Engineer: The target is a DUF1476 domain-containing protein from Alphaproteobacteria: MTTFDDRKNAFEKKYAHDEEMLFKAVARRNRLVGLWAAELLGKSGSEADAYAKEIVLADLKLPGPDDVIERLEADLGARADAATIRAKLDELLPVAKAQLIAELDDQEG

The starting binder is a nanobody, numbered sequentially along its chain: QVQLVESGGGMVQPGGSLRLSCAASGFEISNNSTSWVRRAPGKGPEWVSYIDKNKNGKLYADSVKGRFTISRDNAKNTLYLQMNSLKPEDTALYYCARFEDDESFSPYWGQGTQVTVSS

Analyst: Every structure and outcome here is a computed prediction, with no laboratory measurement behind it.

Engineer: Binder Ser33 has no steady contact, Asp102 makes a backbone hydrogen bond to target Arg31, and Ser104 rests against target Arg28. Hypothetically, would Ser33Asp, Asp102Thr and Ser104Gly make binding worse or better?

Analyst: Better, by prediction, and this candidate becomes the baseline. Asp33 forms a salt bridge with target Lys53, while Thr102 keeps the backbone bond and Gly104 grazes target Arg31. Binder Asp101 and Glu103 also engage target Arg31 and Arg28, respectively. The new charge pairs probably help, though no edit can be credited alone.

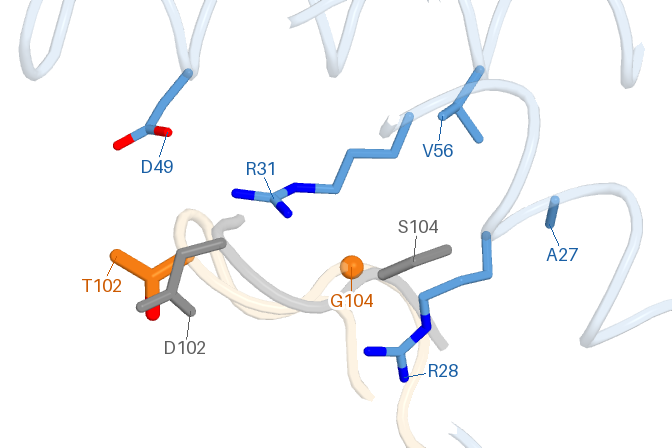
Asp102Thr and Ser104Gly near target Arg28 and Arg31, with old side chains gray, new ones orange and target residues blue. These views use one predicted model apiece and draw its polar contacts as dashes; a bond that most other predictions lack is treated as absent in the text.

Engineer: Binder Phe99 lies against target Lys53 and Val56, and Gly104 grazes target Arg31. In what direction, if any, would Phe99Asp and Gly104Asp move binding?

Analyst: Sharply downward in the prediction, so the baseline stays. No reliable pose emerges. Replacing a packed aromatic ring with a charge that prefers water may be costly.

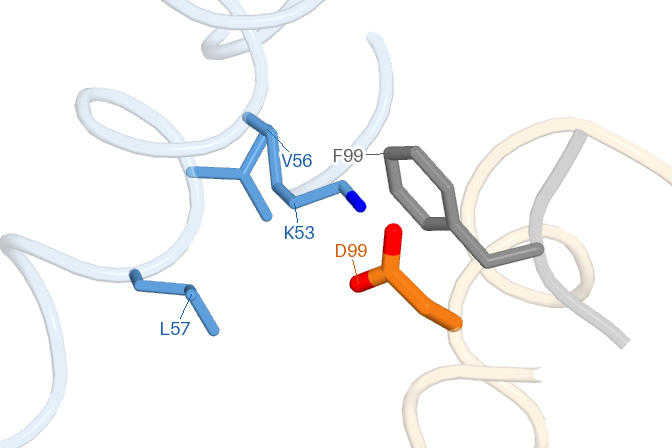
Phe99Asp beside target Lys53, Val56 and Leu57.

Engineer: Binder Asp52 pairs with target Lys53, and Asp101 bonds through its backbone to target Arg31. Binder Glu103 pairs with target Arg28 but sits near the target's own Glu103. Would you expect Asp52Trp, Asp101Lys and Glu103Gln to loosen the hold?

Analyst: Yes, the modelled hold loosens greatly, and the edits are dropped. Trp52 leans on target Leu57, Lys101 only brushes target Arg31, and Gln103 retains just a backbone bond to target Arg28. Losing those salt bridges while putting lysine near arginine probably hurts.

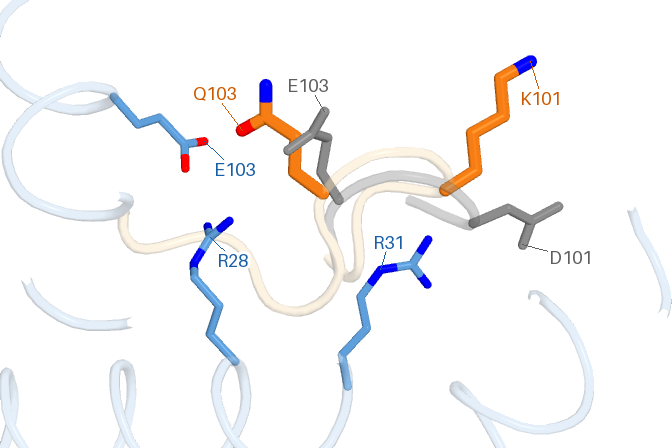
Glu103Gln and Asp101Lys with target Arg28, Arg31 and Glu103.

Engineer: Binder Asp33 pairs with target Lys53, and Gly104 skims target Arg31. Assess whether Asp33Tyr and Gly104Glu damage binding.

Analyst: They do; predicted binding suffers badly, and neither is kept. The binder cannot be placed with confidence. Tyrosine cannot replace aspartate's charge, a plausible cause, though the added glutamate may contribute.

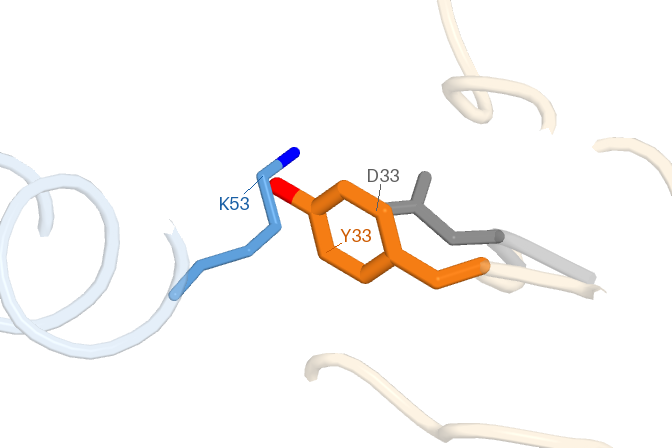
Asp33Tyr, overlaid on the baseline pose, beside target Lys53.

Engineer: Binder Phe99 contacts target Lys53 and Val56. Binder Tyr108 lies against target Leu104 and Gln107 and hydrogen-bonds to the target backbone at Glu103 and Leu104. For Phe99Ile with Tyr108Thr, indicate the direction of any change.

Analyst: Downward: computed binding deteriorates severely, so both rings stay. Ile99 scarcely reaches target Leu57, Thr108 grazes target Lys24, and binder Tyr50 and Asp52 lose contacts with target Lys53. The smaller side chains seem unable to cover the same surfaces.

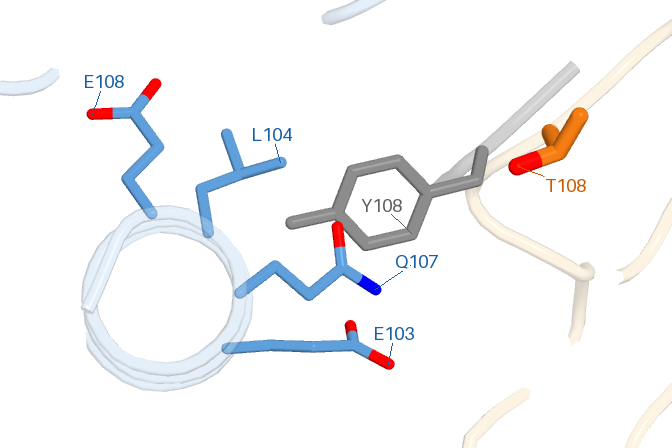
Tyr108Thr with target Glu103, Leu104 and Gln107.

Engineer: Binder Gly104 brushes target Arg31. Binder Pro107 makes a backbone bond to target Lys24 and nestles against target Leu100, Glu103 and Leu104. After Gly104Trp and Pro107Ile, does binding go down?

Analyst: No, it is predicted to stay about level, and the baseline stands. The pose shifts, with Trp104 against target Gln99 and Ile107 keeping the backbone bond. New contacts with target Phe23, Leu60 and Lys61 may offset the packing that binder Phe99 loses.

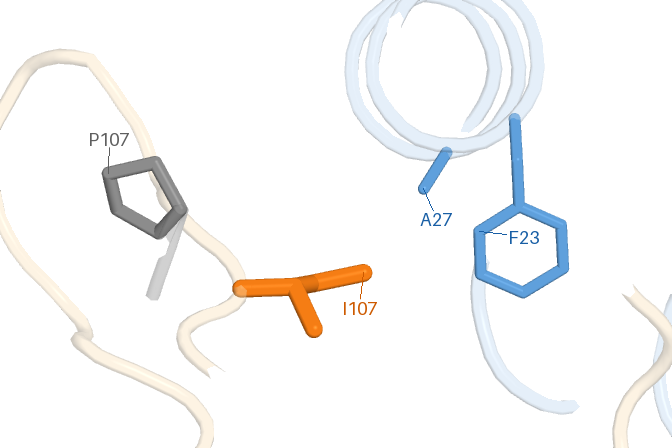
Pro107Ile near target Phe23 and Ala27, with the old binder overlaid on the new pose.

Engineer: Binder Asp33 pairs with target Lys53, and Tyr108 lies along target Leu104 and Gln107. Would Asp33Met and Tyr108Thr make binding worse or better?

Analyst: Far worse, by prediction, and both are discarded. There is no trustworthy pose to inspect, but removing a charge pair and an aromatic contact together probably weakens separate anchors.

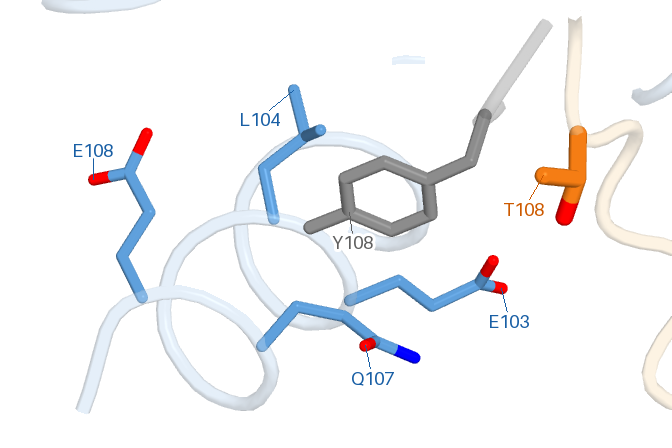
Tyr108Thr, overlaid on the baseline pose, near target Leu104 and Gln107.

Engineer: Binder Asp101 and Phe105 make backbone bonds to target Arg31 and Arg28, respectively, and the ring meets target Val56 and Leu60. Which way, if any, would Asp101Glu and Phe105Asp move binding?

Analyst: Downward in the model, leaving the baseline unchanged. In a shifted pose, Glu101's backbone bonds to target Arg28, while Asp105 only skims target Lys24, Glu103 and Gln107. Lost hydrophobic packing is a likely cost.

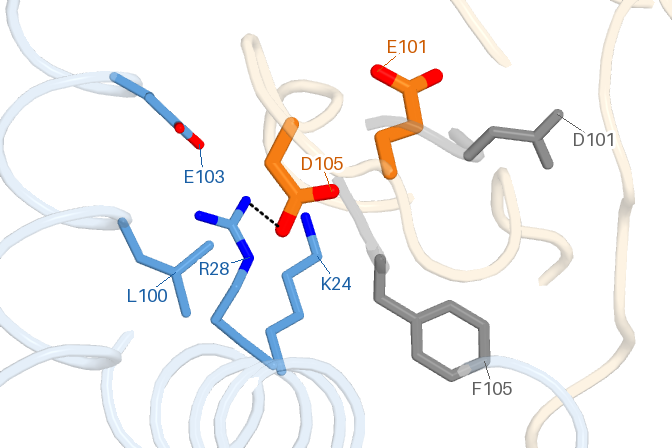
Phe105Asp and Asp101Glu near target Lys24, Arg28 and Glu103, with the old binder overlaid on the new pose.

Engineer: Binder Thr102 and Pro107 make backbone bonds to target Arg31 and Lys24, and the proline also meets target Leu100, Glu103 and Leu104. Would you expect Thr102Phe and Pro107Val to loosen the hold?

Analyst: Yes, the predicted hold loosens, so neither carries forward. Phe102 and Val107 merely brush those bonding partners, and binder Asp101 loses its backbone bond too. Their loop, CDR3, may no longer present its backbone as well.

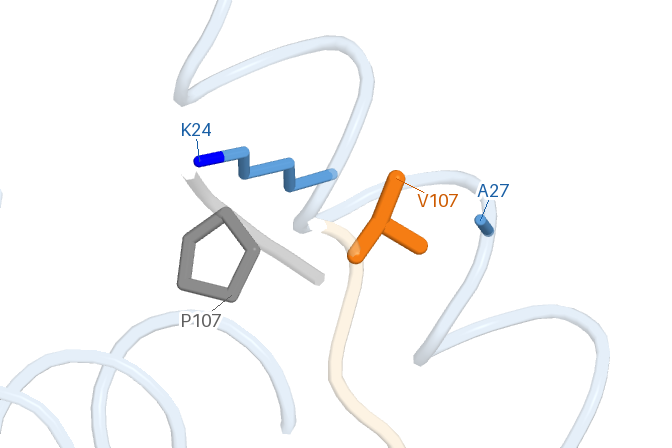
Pro107Val near target Lys24 and Ala27, with the old binder overlaid on the new pose.

Engineer: Binder Asp33 pairs with target Lys53, and Leu59 touches target Leu57. Assess whether Asp33Trp and Leu59Met damage binding.

Analyst: They do; computed binding suffers heavily, and the baseline remains. No dependable pose appears. Leucine to methionine is usually mild, so suspicion again falls on losing the aspartate.

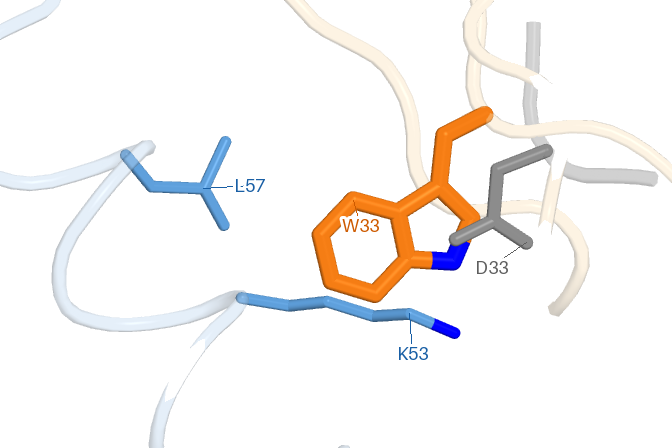
Asp33Trp with target Lys53 and Leu57.

Engineer: Binder Asp101 bonds through its backbone to target Arg31, and binder Glu103 pairs with target Arg28, close to target Glu103. For Asp101Ala with Glu103Arg, indicate the direction of any change.

Analyst: Upward: predicted binding improves, making this the baseline. Ala101 and Arg103 keep the backbone bonds to target Arg31 and Arg28, and Arg103 forms a salt bridge with target Glu103. Turning repulsion into attraction plausibly outweighs the lost pairing, and a backbone bond needs no acidic side chain.

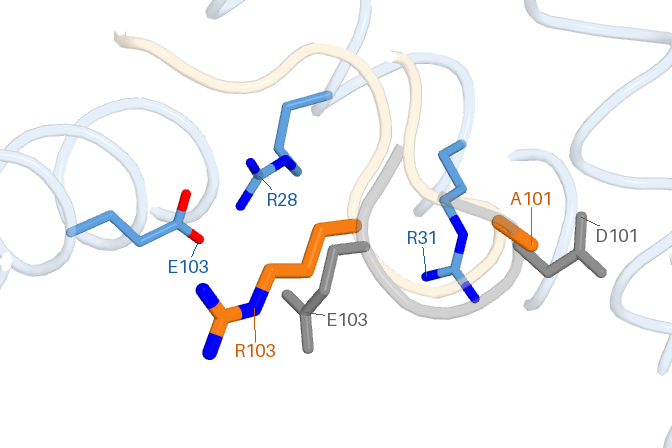
Glu103Arg and Asp101Ala with target Arg28, Arg31 and Glu103.

Engineer: Binder Phe105 now rests on target Ala27 and Leu60, while Ser106 has no steady partner. After Phe105Tyr and Ser106His, does binding go down?

Analyst: Yes, modelled binding goes down, and the candidate is set aside. Tyr105 keeps that packing and adds a backbone bond to target Arg28, while His106 grazes target Lys24. Binder Trp109 loses contact with target Glu20, but the contacts don't clearly explain the decline.

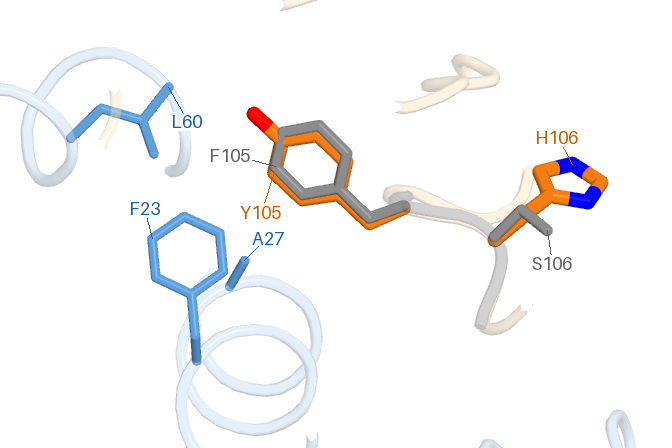
Phe105Tyr and Ser106His with target Phe23, Ala27 and Leu60.

Engineer: Binder Ser106 lacks a partner, while Pro107 bonds to target Lys24 and sits against target Leu100, Glu103 and Leu104. Hypothetically, would Ser106His and Pro107Ala make binding worse or better?

Analyst: Better, in the prediction, and both join the baseline. His106 only brushes target Phe23 and Lys24, and Ala107 grazes the latter. But the pose shifts: binder Trp47 settles against target Val56 and Leu57, and binder Tyr50 hydrogen-bonds to target Lys53. The gain may come from this reseating.

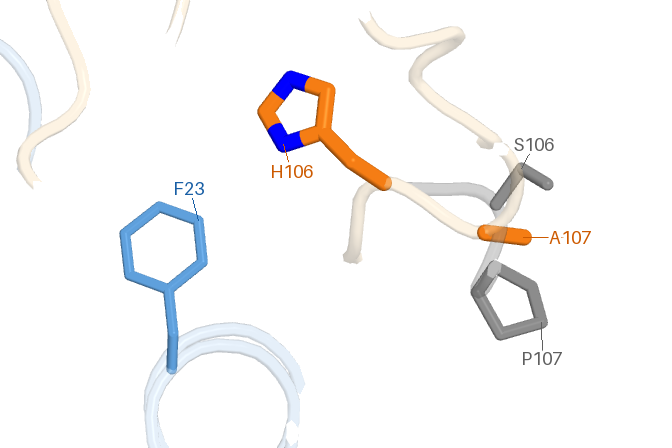
Pro107Ala and Ser106His near target Phe23, with the old binder overlaid on the new pose.

Engineer: Binder Asp33 and Tyr50 hold target Lys53, Tyr50 also meets target Leu57, and Phe105 now contacts target Lys24, Arg28 and Leu100. Would you expect Asp33Gln, Tyr50Pro and Phe105Lys to loosen the hold?

Analyst: Yes, it is expected to loosen drastically, so none is kept. No credible pose emerges. Lost bonds to target Lys53, a strand distorted by proline, or lysine facing positive charges could each contribute.

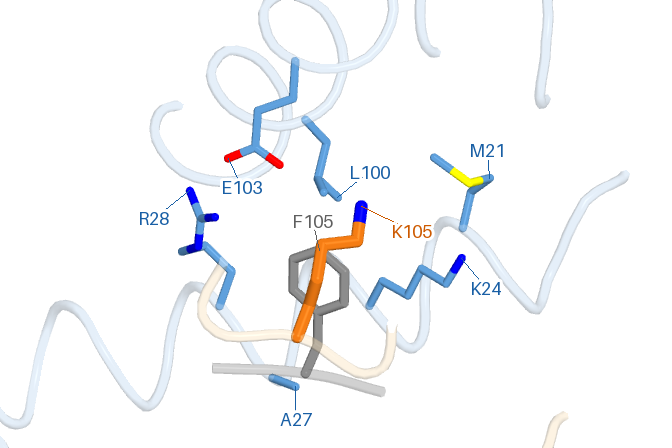
Phe105Lys, overlaid on the baseline pose, near target Lys24, Arg28 and Leu100.

Engineer: Binder Gly104 lightly touches target Ala27, Arg28, Arg31 and Val56, and His106 skims target Phe23 and Lys24. Assess whether Gly104Met and His106Val damage binding.

Analyst: They do; predicted binding suffers greatly, and the baseline holds. Met104 and Val106 lean on target Arg28 and Lys24, respectively, while binder Phe105 loses both. They may displace the ring, though bulk alone is no explanation, since the earlier Trp104 candidate stayed level.

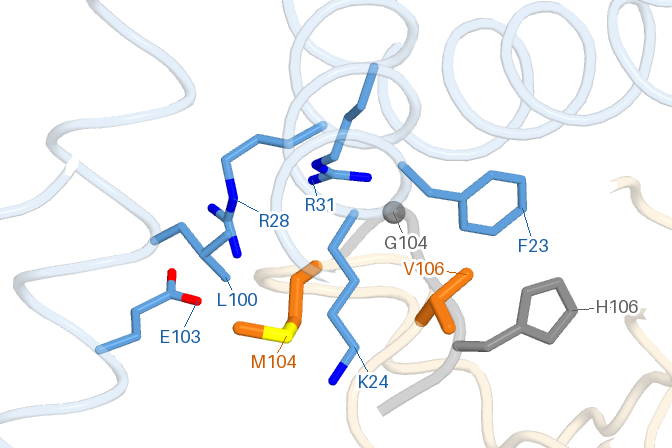
Gly104Met and His106Val with target Phe23, Lys24, Arg28 and Arg31.

Engineer: Binder Gly57 has no steady contact, and Phe105 rests against target Lys24, Arg28 and Leu100. For Gly57Arg with Phe105Tyr, indicate the direction of any change.

Analyst: Upward: computed binding improves, and both enter the baseline. Arg57 forms a salt bridge with target Glu54, despite nearby target Lys53. Tyr105 stays against target Lys24 and Leu100 and hydrogen-bonds to target Glu103, which binder Arg103 leaves for target Gln107. Either new interaction could help. Phe105Tyr appeared in a losing candidate earlier, so its value may depend on pose and accompanying edits.

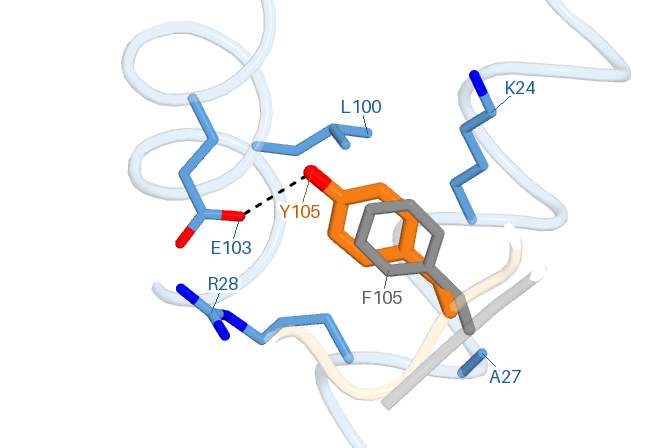
Phe105Tyr with target Lys24, Leu100 and Glu103.

Engineer: Which design is best overall?

Analyst: That latest baseline, predicted to bind far better than the start, with a confidently modelled interface. It carries Ser33Asp, Gly57Arg, Asp101Ala, Asp102Thr, Glu103Arg, Ser104Gly, Phe105Tyr, Ser106His and Pro107Ala: QVQLVESGGGMVQPGGSLRLSCAASGFEISNNDTSWVRRAPGKGPEWVSYIDKNKNRKLYADSVKGRFTISRDNAKNTLYLQMNSLKPEDTALYYCARFEATRGYHAYWGQGTQVTVSS

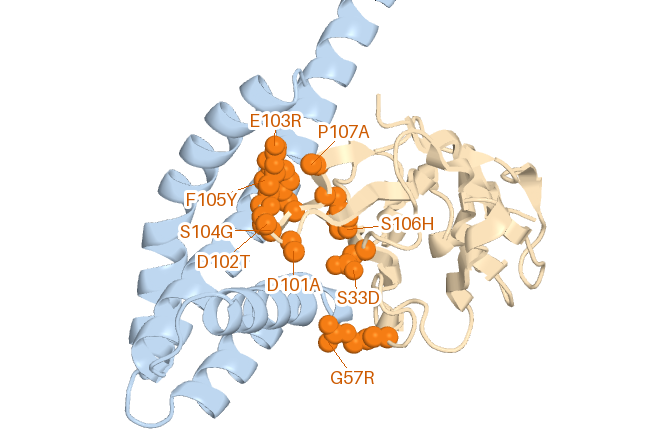
The whole final complex, with the target pale blue, the binder pale orange and side chains that differ from the start as orange spheres.

Engineer: What does this target want from a binder?

Analyst: The predictions favor hydrophobic cover for target Phe23, Val56, Leu57 and Leu60, supplied by binder Val37, Pro45, Trp47, Leu59, Phe99 and Trp109. Around that, they favor matched polar partners: binder Asp33 and Tyr50 for target Lys53, and perhaps binder Arg57 for target Glu54. In the binder's CDR3, they favor aromatic rings at 99, 105 and 108, arginine at 103, and backbone bonds from 101 through 103 to target Arg31 and Arg28. Small residues at 104 and 107 suit the final pose.

They disfavor replacing binder Asp33, trading those rings for smaller or charged side chains, and leaving an acid beside target Glu103. Because the edits all come in groups, each preference remains an inference.